# Editing a minibinder against a DNA-binding protein

The target is a DNA-binding protein, or possibly one domain of it: MGIVTREKLLQALDNIYGKKGMSRPDVEDLSDFVLSFFGYDDYVLDNVLSPAERDVFYNLEEYGILETYREEISILHGKVWRVNQWRYRKDKIDELASASADRKNETNIYDEIFKEM

The starting binder is: GRRLRRVVIYYIRRFIKLLREFADLVSERGSSYDDEEVDNFIDMIFGFIDNLIDYLHEADDDDDEEYVERLMKAVEKFEEALENQYYKILRKQ

Co-folded model of the target and the binder:
Amino acid sequence: MGIVTREKLLQALDNIYGKKGMSRPDVEDLSDFVLSFFGYDDYVLDNVLSPAERDVFYNLEEYGILETYREEISILHGKVWRVNQWRYRKDKIDELASASADRKNETNIYDEIFKEM
Amino acid sequence: GRRLRRVVIYYIRRFIKLLREFADLVSERGSSYDDEEVDNFIDMIFGFIDNLIDYLHEADDDDDEEYVERLMKAVEKFEEALENQYYKILRKQ
């Protein structure tokens, strides 16, 4: 499991949101939105998100793209820094990016067949 | 906008890494350093990260390049202050 690239993320999101009717341009916008936080890294601190942006991240977590991780960093002298992170689920992203969109193709084939009937 | 967000996130990650490296150094050296000066160094980094987050949320999306330029100047000043505190800690051991 390597770096989450734009292409890989886009294909994974298309598999989820495209199947739910989101247009390709909107899926591309969602992919670019997520990458504006992660860049080439695997995590983002929760506190950089606005409430509206966090709602989007919760939806991505629901579909298995992202997961939350609470990190506690013991610094020194009893000081503890507690931070919630958002992390890619790379295994799920890889799985989704490799999946075909057979359902959309299957639907088109069936629609043409039934029109002839 | 998106450029400012990426720059802010980059510096937050950089300062978290610095904080971990500093904590490792102090832990390795035991109680060689002045506790108050060590705490101040840590508090400076946490405070600046909070300021970066506030700056990101207050910024106008239409002026992204101007906000980035101002941010980089603020980081430069902070890094000078942080370096001075670091050497203050080293000189007091």
């Amino acid at each position: 499991m390597g770096i989450v690239t734009r292409e890989k993320l886009l294909q994974a999101l298309d598999n989820i949101y495209g199947k739910k009717g989101m247009s390709r341009p909107d899926v591309e916008d969602l992919s670019d939105f997520v990458l504006s936080f992660f860049g080439y890294d695997d995590y983002v601190l929760d506190n950089v998100l606005s409430p509206a942006e966090r709602d989007v991240f919760y939806n991505l977590e629901e579909y298995g793209i992202l997961e939350t991780y609470r990190e506690e960093i013991s610094i020194l002298h009893g000081k503890v820094w507690r931070v919630n992170q958002w992390r890619y689920r790379k295994d799920k992203i890889d799985e989704l990016a490799s999946a075909s969109a057979d359902r959309k193709n299957e639907t088109n084939i069936y629609d043409e067949i039934f029109k002839e009937m | 906008g998106r450029r400012l967000r990426r720059v802010v996130i980059y510096y937050i990650r950089r300062f978290i890494k610095l904080l971990r490296e500093f904590a490792d150094l102090v832990s390795e050296r035991g109680s060689s350093y002045d506790d108050e000066e060590v705490d101040n160094f840590i508090d400076m980094i946490f405070g600046f990260i909070d300021n970066l987050i506030d700056y990101l949320h207050e910024a106008d999306d239409d002026d992204d390049e101007e906000y980035v330029e101002r941010l980089m100047k603020a980081v430069e000043k902070f890094e000078e202050a942080l370096e001075n505190q670091y050497y203050k800690i080293l000189r007091k051991q």

All structures and outcomes described here come from computational prediction, and none from an assay.

## Step 1: I to L at position 16, D to E at position 35

Computationally, the binder carrying these edits binds more favorably than the starting design. On helix 1, L16 keeps the contact with target L45 and trades target W81 for V83. On helix 2, E35 lies against target L76, whereas D35 hydrogen-bonds to target H77. Binder I9, I12 and L19 also find new nonpolar partners, so the gain may reflect repacking, though neither edit can be credited alone. This variant becomes the current lead.

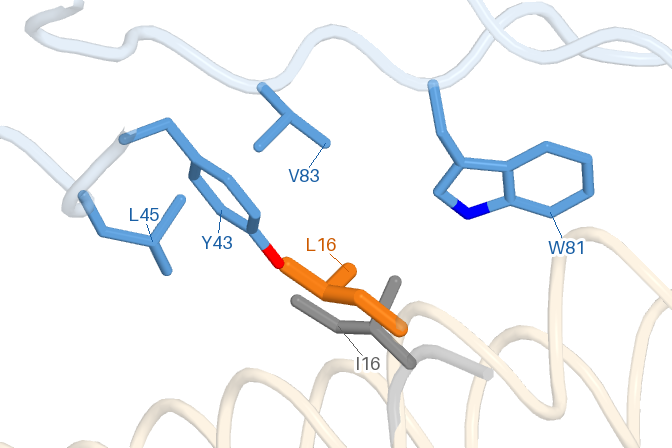
I to L at position 16, with the old side chain gray, the new one orange, and target Y43, L45, W81 and V83 blue. Dashes in these pictures mark polar contacts in a single prediction; the text follows the consensus of the predictions, so the two can differ.

## Step 2: I to S at position 12

The variant's predicted grip on the target tightens. Binder I12 rests on target L45, which the small serine only grazes. Meanwhile, binder I53 and H57 settle against target V48, and the H57 hydrogen bond moves from the backbone of V48 to that of target N47. Removing bulk may let the helices seat better. The edit joins the current lead.

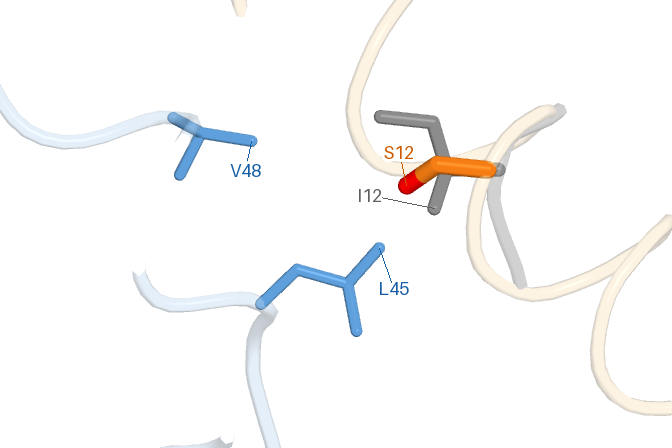
I to S at position 12, beside target L45 and V48.

## Step 3: A to P at position 23, D to E at positions 39 and 43

In this variant, modelled recognition of the target is far poorer. Binder P23 loses alanine's packing against target I75, E39 remains marginal, and E43 preserves the salt bridge to target K79. Proline, which lacks the backbone NH that a helix needs, is the likeliest cause, although it is not tested alone. The edits are discarded.

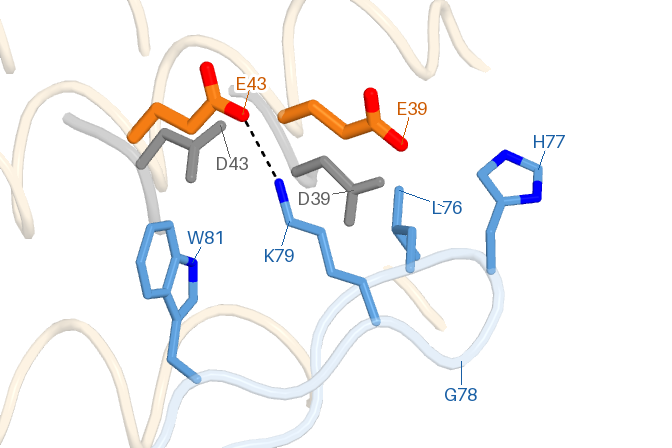
D to E at positions 39 and 43, near target L76, H77, K79 and W81.

## Step 4: D to S at position 43

For this edit, predicted binding is about steady. Binder S43 gives up the salt bridge to target K79 and touches target W81 instead. Either the bridge contributes little or the new contact offsets its loss. The current lead keeps D43.

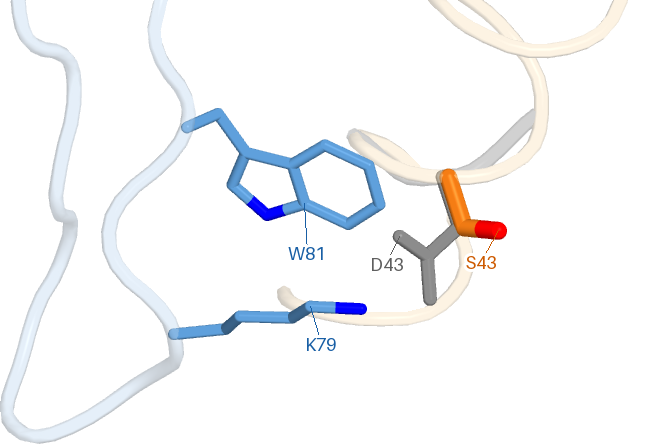
D to S at position 43, with target K79 and W81.

## Step 5: R to K at position 13

Introduced into the current lead, this edit is a large setback for predicted binding. Binder R13 forms a salt bridge with target D41 and hydrogen-bonds to the target backbone at F38 and Y43. Lysine keeps the bridge and the Y43 bond but misses F38, and binder I9 leaves target V44. Charge alone seems insufficient: arginine's broad guanidinium group can donate hydrogen bonds across a wider span. R13 stays.

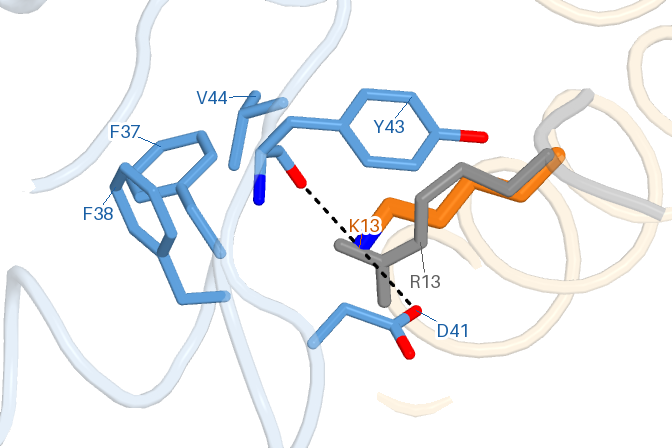
R to K at position 13, among target F38, D41, Y43 and V44.

## Step 6: V to L at position 26, I to F at position 49

Computationally, this variant compares unfavorably with the current lead. Binder L26 keeps target L76 but loses I75, while F49 reaches target L45 and N47, where isoleucine only brushes L45. Binder L19, R20 and F46 each lose some packing, suggesting that the added bulk disturbs the fit elsewhere. Neither edit is kept.

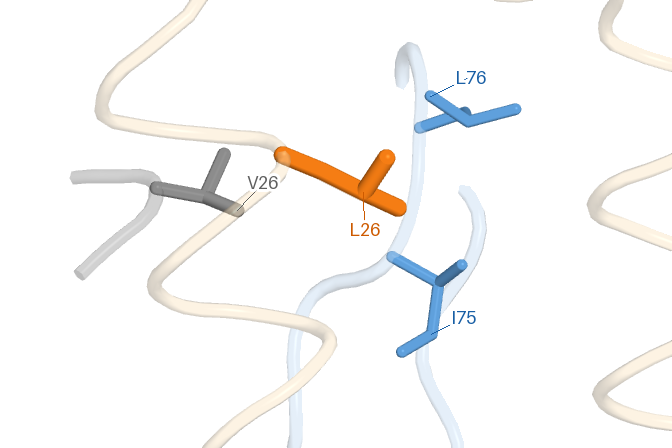
V to L at position 26, beside target I75 and L76.

## Step 7: L to K at position 19

The predicted grip loosens sharply. Binder L19 sits against target I73, but the lysine variant cannot be placed reliably, so its contacts are unknown. A charge in this nonpolar setting may disrupt the interface or the binder's own fold. L19 is retained.

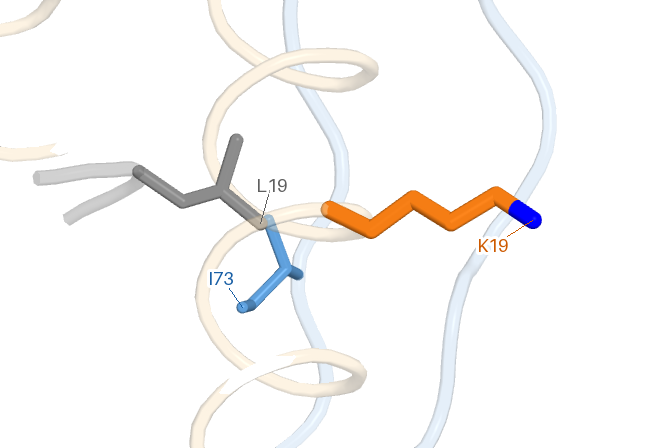
L to K at position 19, overlaid on the earlier design's pose near target I73.

## Step 8: R to K at position 13, D to F at position 39

With these edits, modelled recognition is poorer. Binder K13 keeps the bridge to target D41 and here bonds to the target backbone at F37, F38 and Y43, so its contacts do not explain the decline. Binder F39 spreads over target I75, L76, K79 and W81, a patch that aspartate hardly reaches. The loss is smaller than with lysine alone, suggesting that phenylalanine partly compensates. The current lead is unchanged.

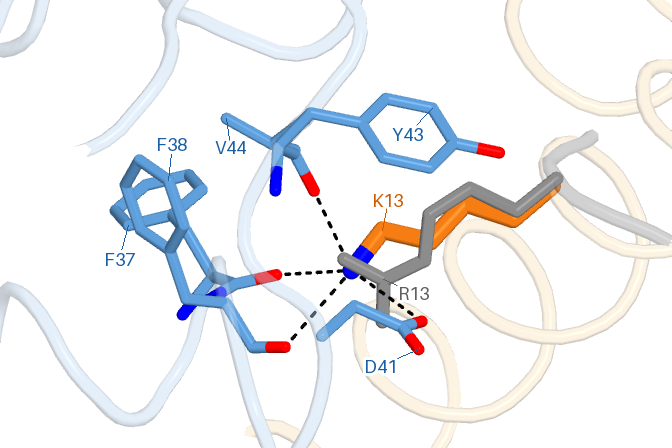
R to K at position 13, with target F37, F38, D41 and Y43.

## Step 9: R to V at position 13, I to Y at position 42

For this pair, predicted binding is much lower, and no dependable model of the complex emerges. Valine cannot supply the polar bonds of binder R13, and tyrosine may be too large for the space binder I42 occupies against target I75 and W81. Either could be responsible, and both are dropped.

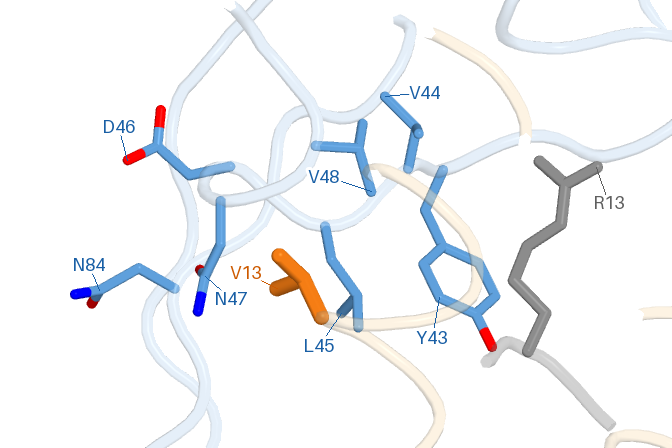
R to V at position 13, overlaid on the earlier design's pose with target Y43 through V48 and N84.

## Step 10: S to K at position 32, D to F at position 39, I to V at position 42

Introduced together, these edits are an improvement for predicted binding. Binder position 32 has no stable target contact before or after. Binder F39 again covers target I75, L76, K79 and W81, while V42 preserves isoleucine's contacts with I75 and W81. An aromatic ring suits this largely nonpolar patch and plausibly drives the gain, consistent with step 8, though the other edits may contribute. All three enter the current lead.

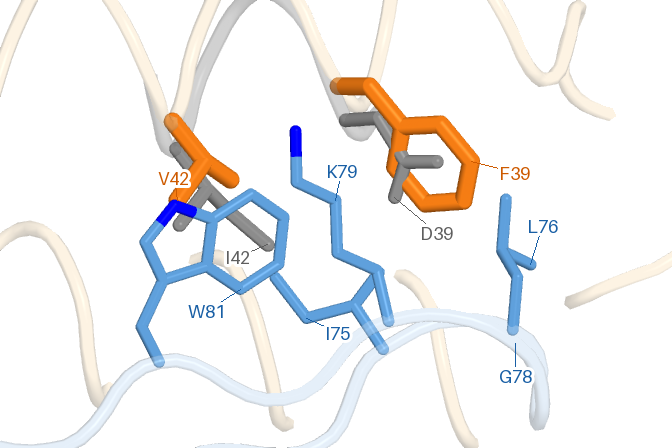
D to F at position 39 and I to V at position 42, with target I75, L76, K79 and W81.

## Step 11: G to S at position 1, R to K at position 13, A to V at position 23

Computationally, this variant binds less favorably than the current lead. Binder position 1 stays off the interface, and V23 adds target I73 to alanine's contact with I75. Binder K13 loses the backbone bond to target F38, and step 5 makes it the main suspect. The edits are set aside.

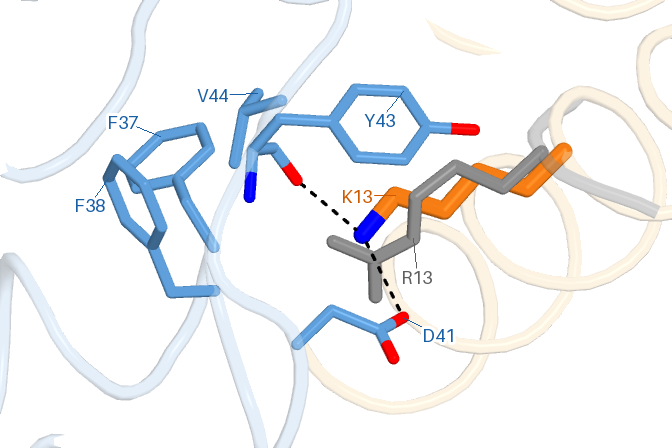
R to K at position 13, near target F38, D41 and Y43.

## Step 12: S to R at position 27, D to E at position 61

The predicted grip neither tightens nor loosens appreciably. Binder R27 hydrogen-bonds to the backbone of target S74, which serine only skims, while loop position 61 stays out of contact. Target I75 gains binder V26 but loses F39, so the changes may cancel. The current lead stands.

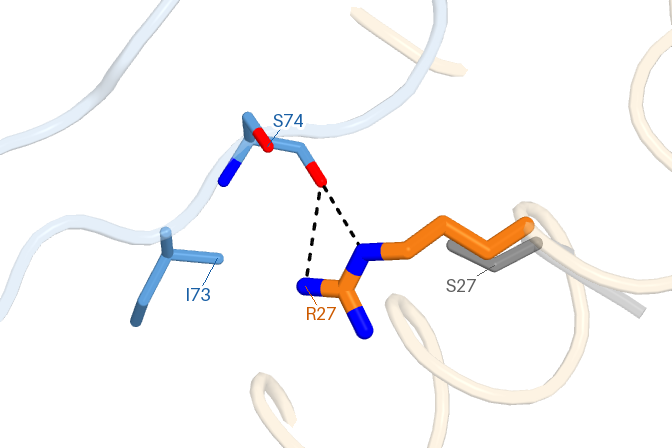
S to R at position 27, beside target I73 and S74.

## Step 13: G to E at position 47

In this variant, modelled recognition is intact, at about the level of the current lead. Glutamate generally suits a helix better than glycine, but neither makes lasting contact with the target here, which may explain the indifference. G47 remains.

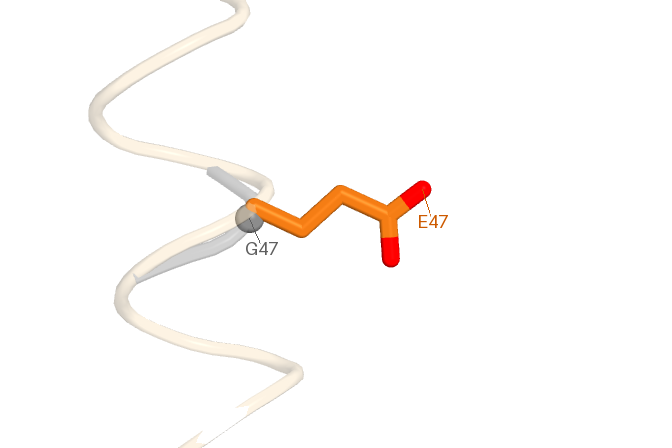
G to E at position 47, with no target residue close enough to draw.

## Step 14: R to K at position 13, S to R at position 27, F to R at position 48

For these edits, predicted binding is far lower. Binder K13 again misses the backbone of target F38, while R27 bonds to target S74 and touches I75. Binder position 48 has no persistent target contact in either form, so any harm there is probably indirect, perhaps through the fold, and would add to the likely cost of lysine. None is carried forward.

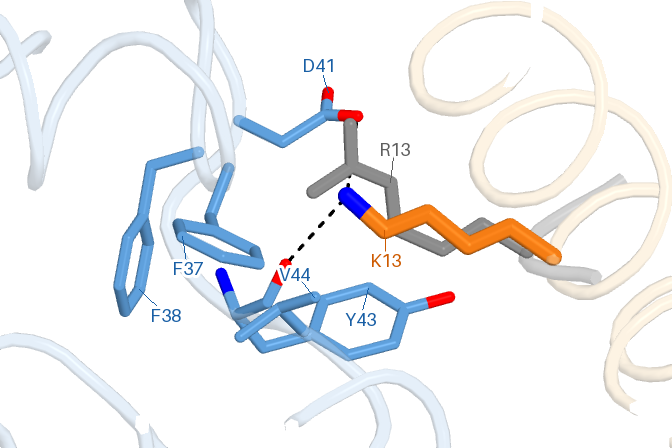
R to K at position 13, alongside target F38, D41, Y43 and V44.

## Step 15: R to L at position 5, R to E at position 13, D to Q at position 43

Introduced into the current lead, this set is a major setback for predicted binding. Binder L5 still touches target F37 but forfeits the hydrogen bond to S36 and the salt bridge to E53. Binder E13 puts a negative charge beside target D41, and binder Q43 loses its polar links to target K79 and W81. Repulsion and lost pairing probably act together, and the set is rejected.

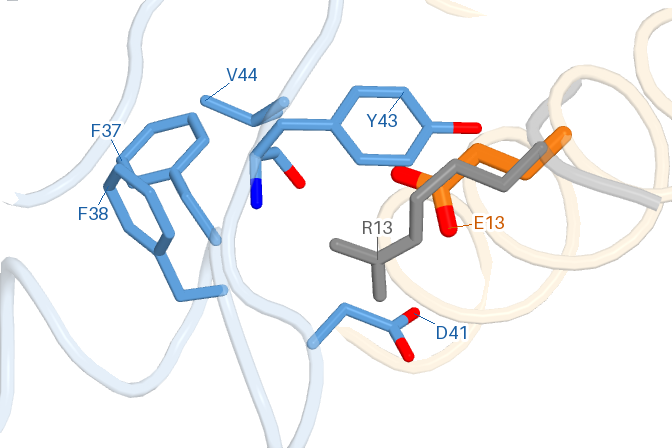
R to E at position 13, with target F38, D41 and Y43.

## Step 16: R to S at position 5, F to N at position 46

Computationally, this variant compares unfavorably with the current lead. Binder S5 no longer engages target S36, F37 or E53. Binder N46 keeps target W81 but loses V83, as might be expected of a smaller, polar group on a nonpolar surface. The two effects cannot be separated, and neither edit is kept.

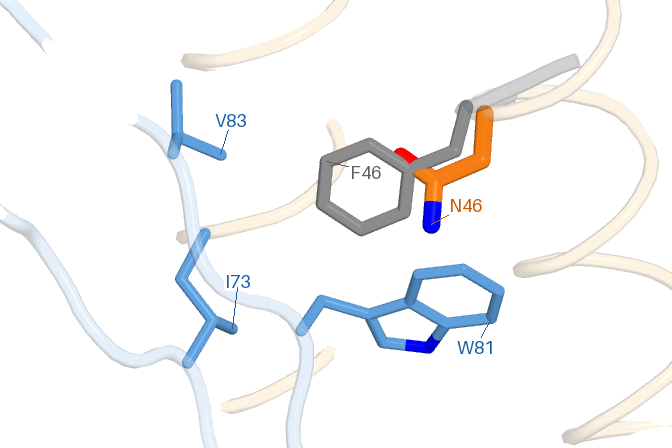
F to N at position 46, near target I73, W81 and V83.

## The final design

The best design is the one reached in step 10: GRRLRRVVIYYSRRFLKLLREFADLVSERGSKYDEEEVFNFVDMIFGFIDNLIDYLHEADDDDDEEYVERLMKAVEKFEEALENQYYKILRKQ

It carries S12, L16, K32, E35, F39 and V42. Its interface is modelled with confidence, and its predicted binding is far better than that of the starting design.

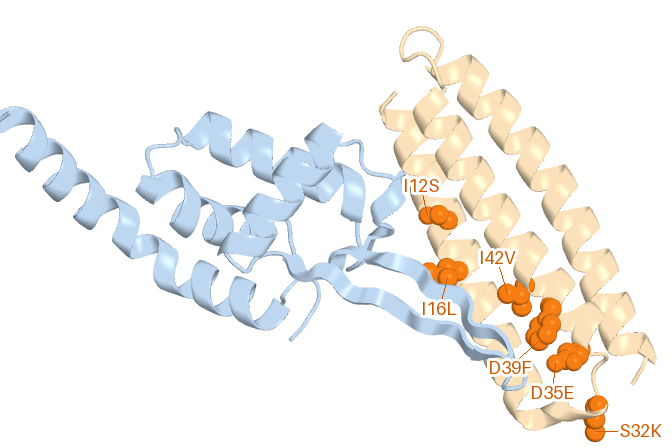
The final complex, with the target pale blue, the binder pale orange, and side chains that differ from the start as orange spheres.

## What this target wants from a binder

The predictions most clearly favor arginine at binder position 13, pairing with target D41 and bonding to the nearby backbone. Every variant that replaces it fares worse, even with lysine. They also appear to favor arginine at position 5, facing target S36 and E53, although it is only ever changed alongside other residues.

Along the target surface formed by I73, I75, L76, W81 and V83, the models favor nonpolar binder side chains: leucine at 16 and 19, phenylalanine at 39 and 46, and compact residues at 23, 26 and 42. Much of this evidence comes from combined edits. Near target L45, serine is preferred to isoleucine at binder position 12, while binder I9, I53 and H57 gather around target V48. Binder positions 27, 43, 47 and 61 tolerate some change.

The predictions argue against lysine at position 19 and, less directly, against an acid facing target D41, proline within helix 1, and the bulkier residues tried at positions 26, 42 and 49.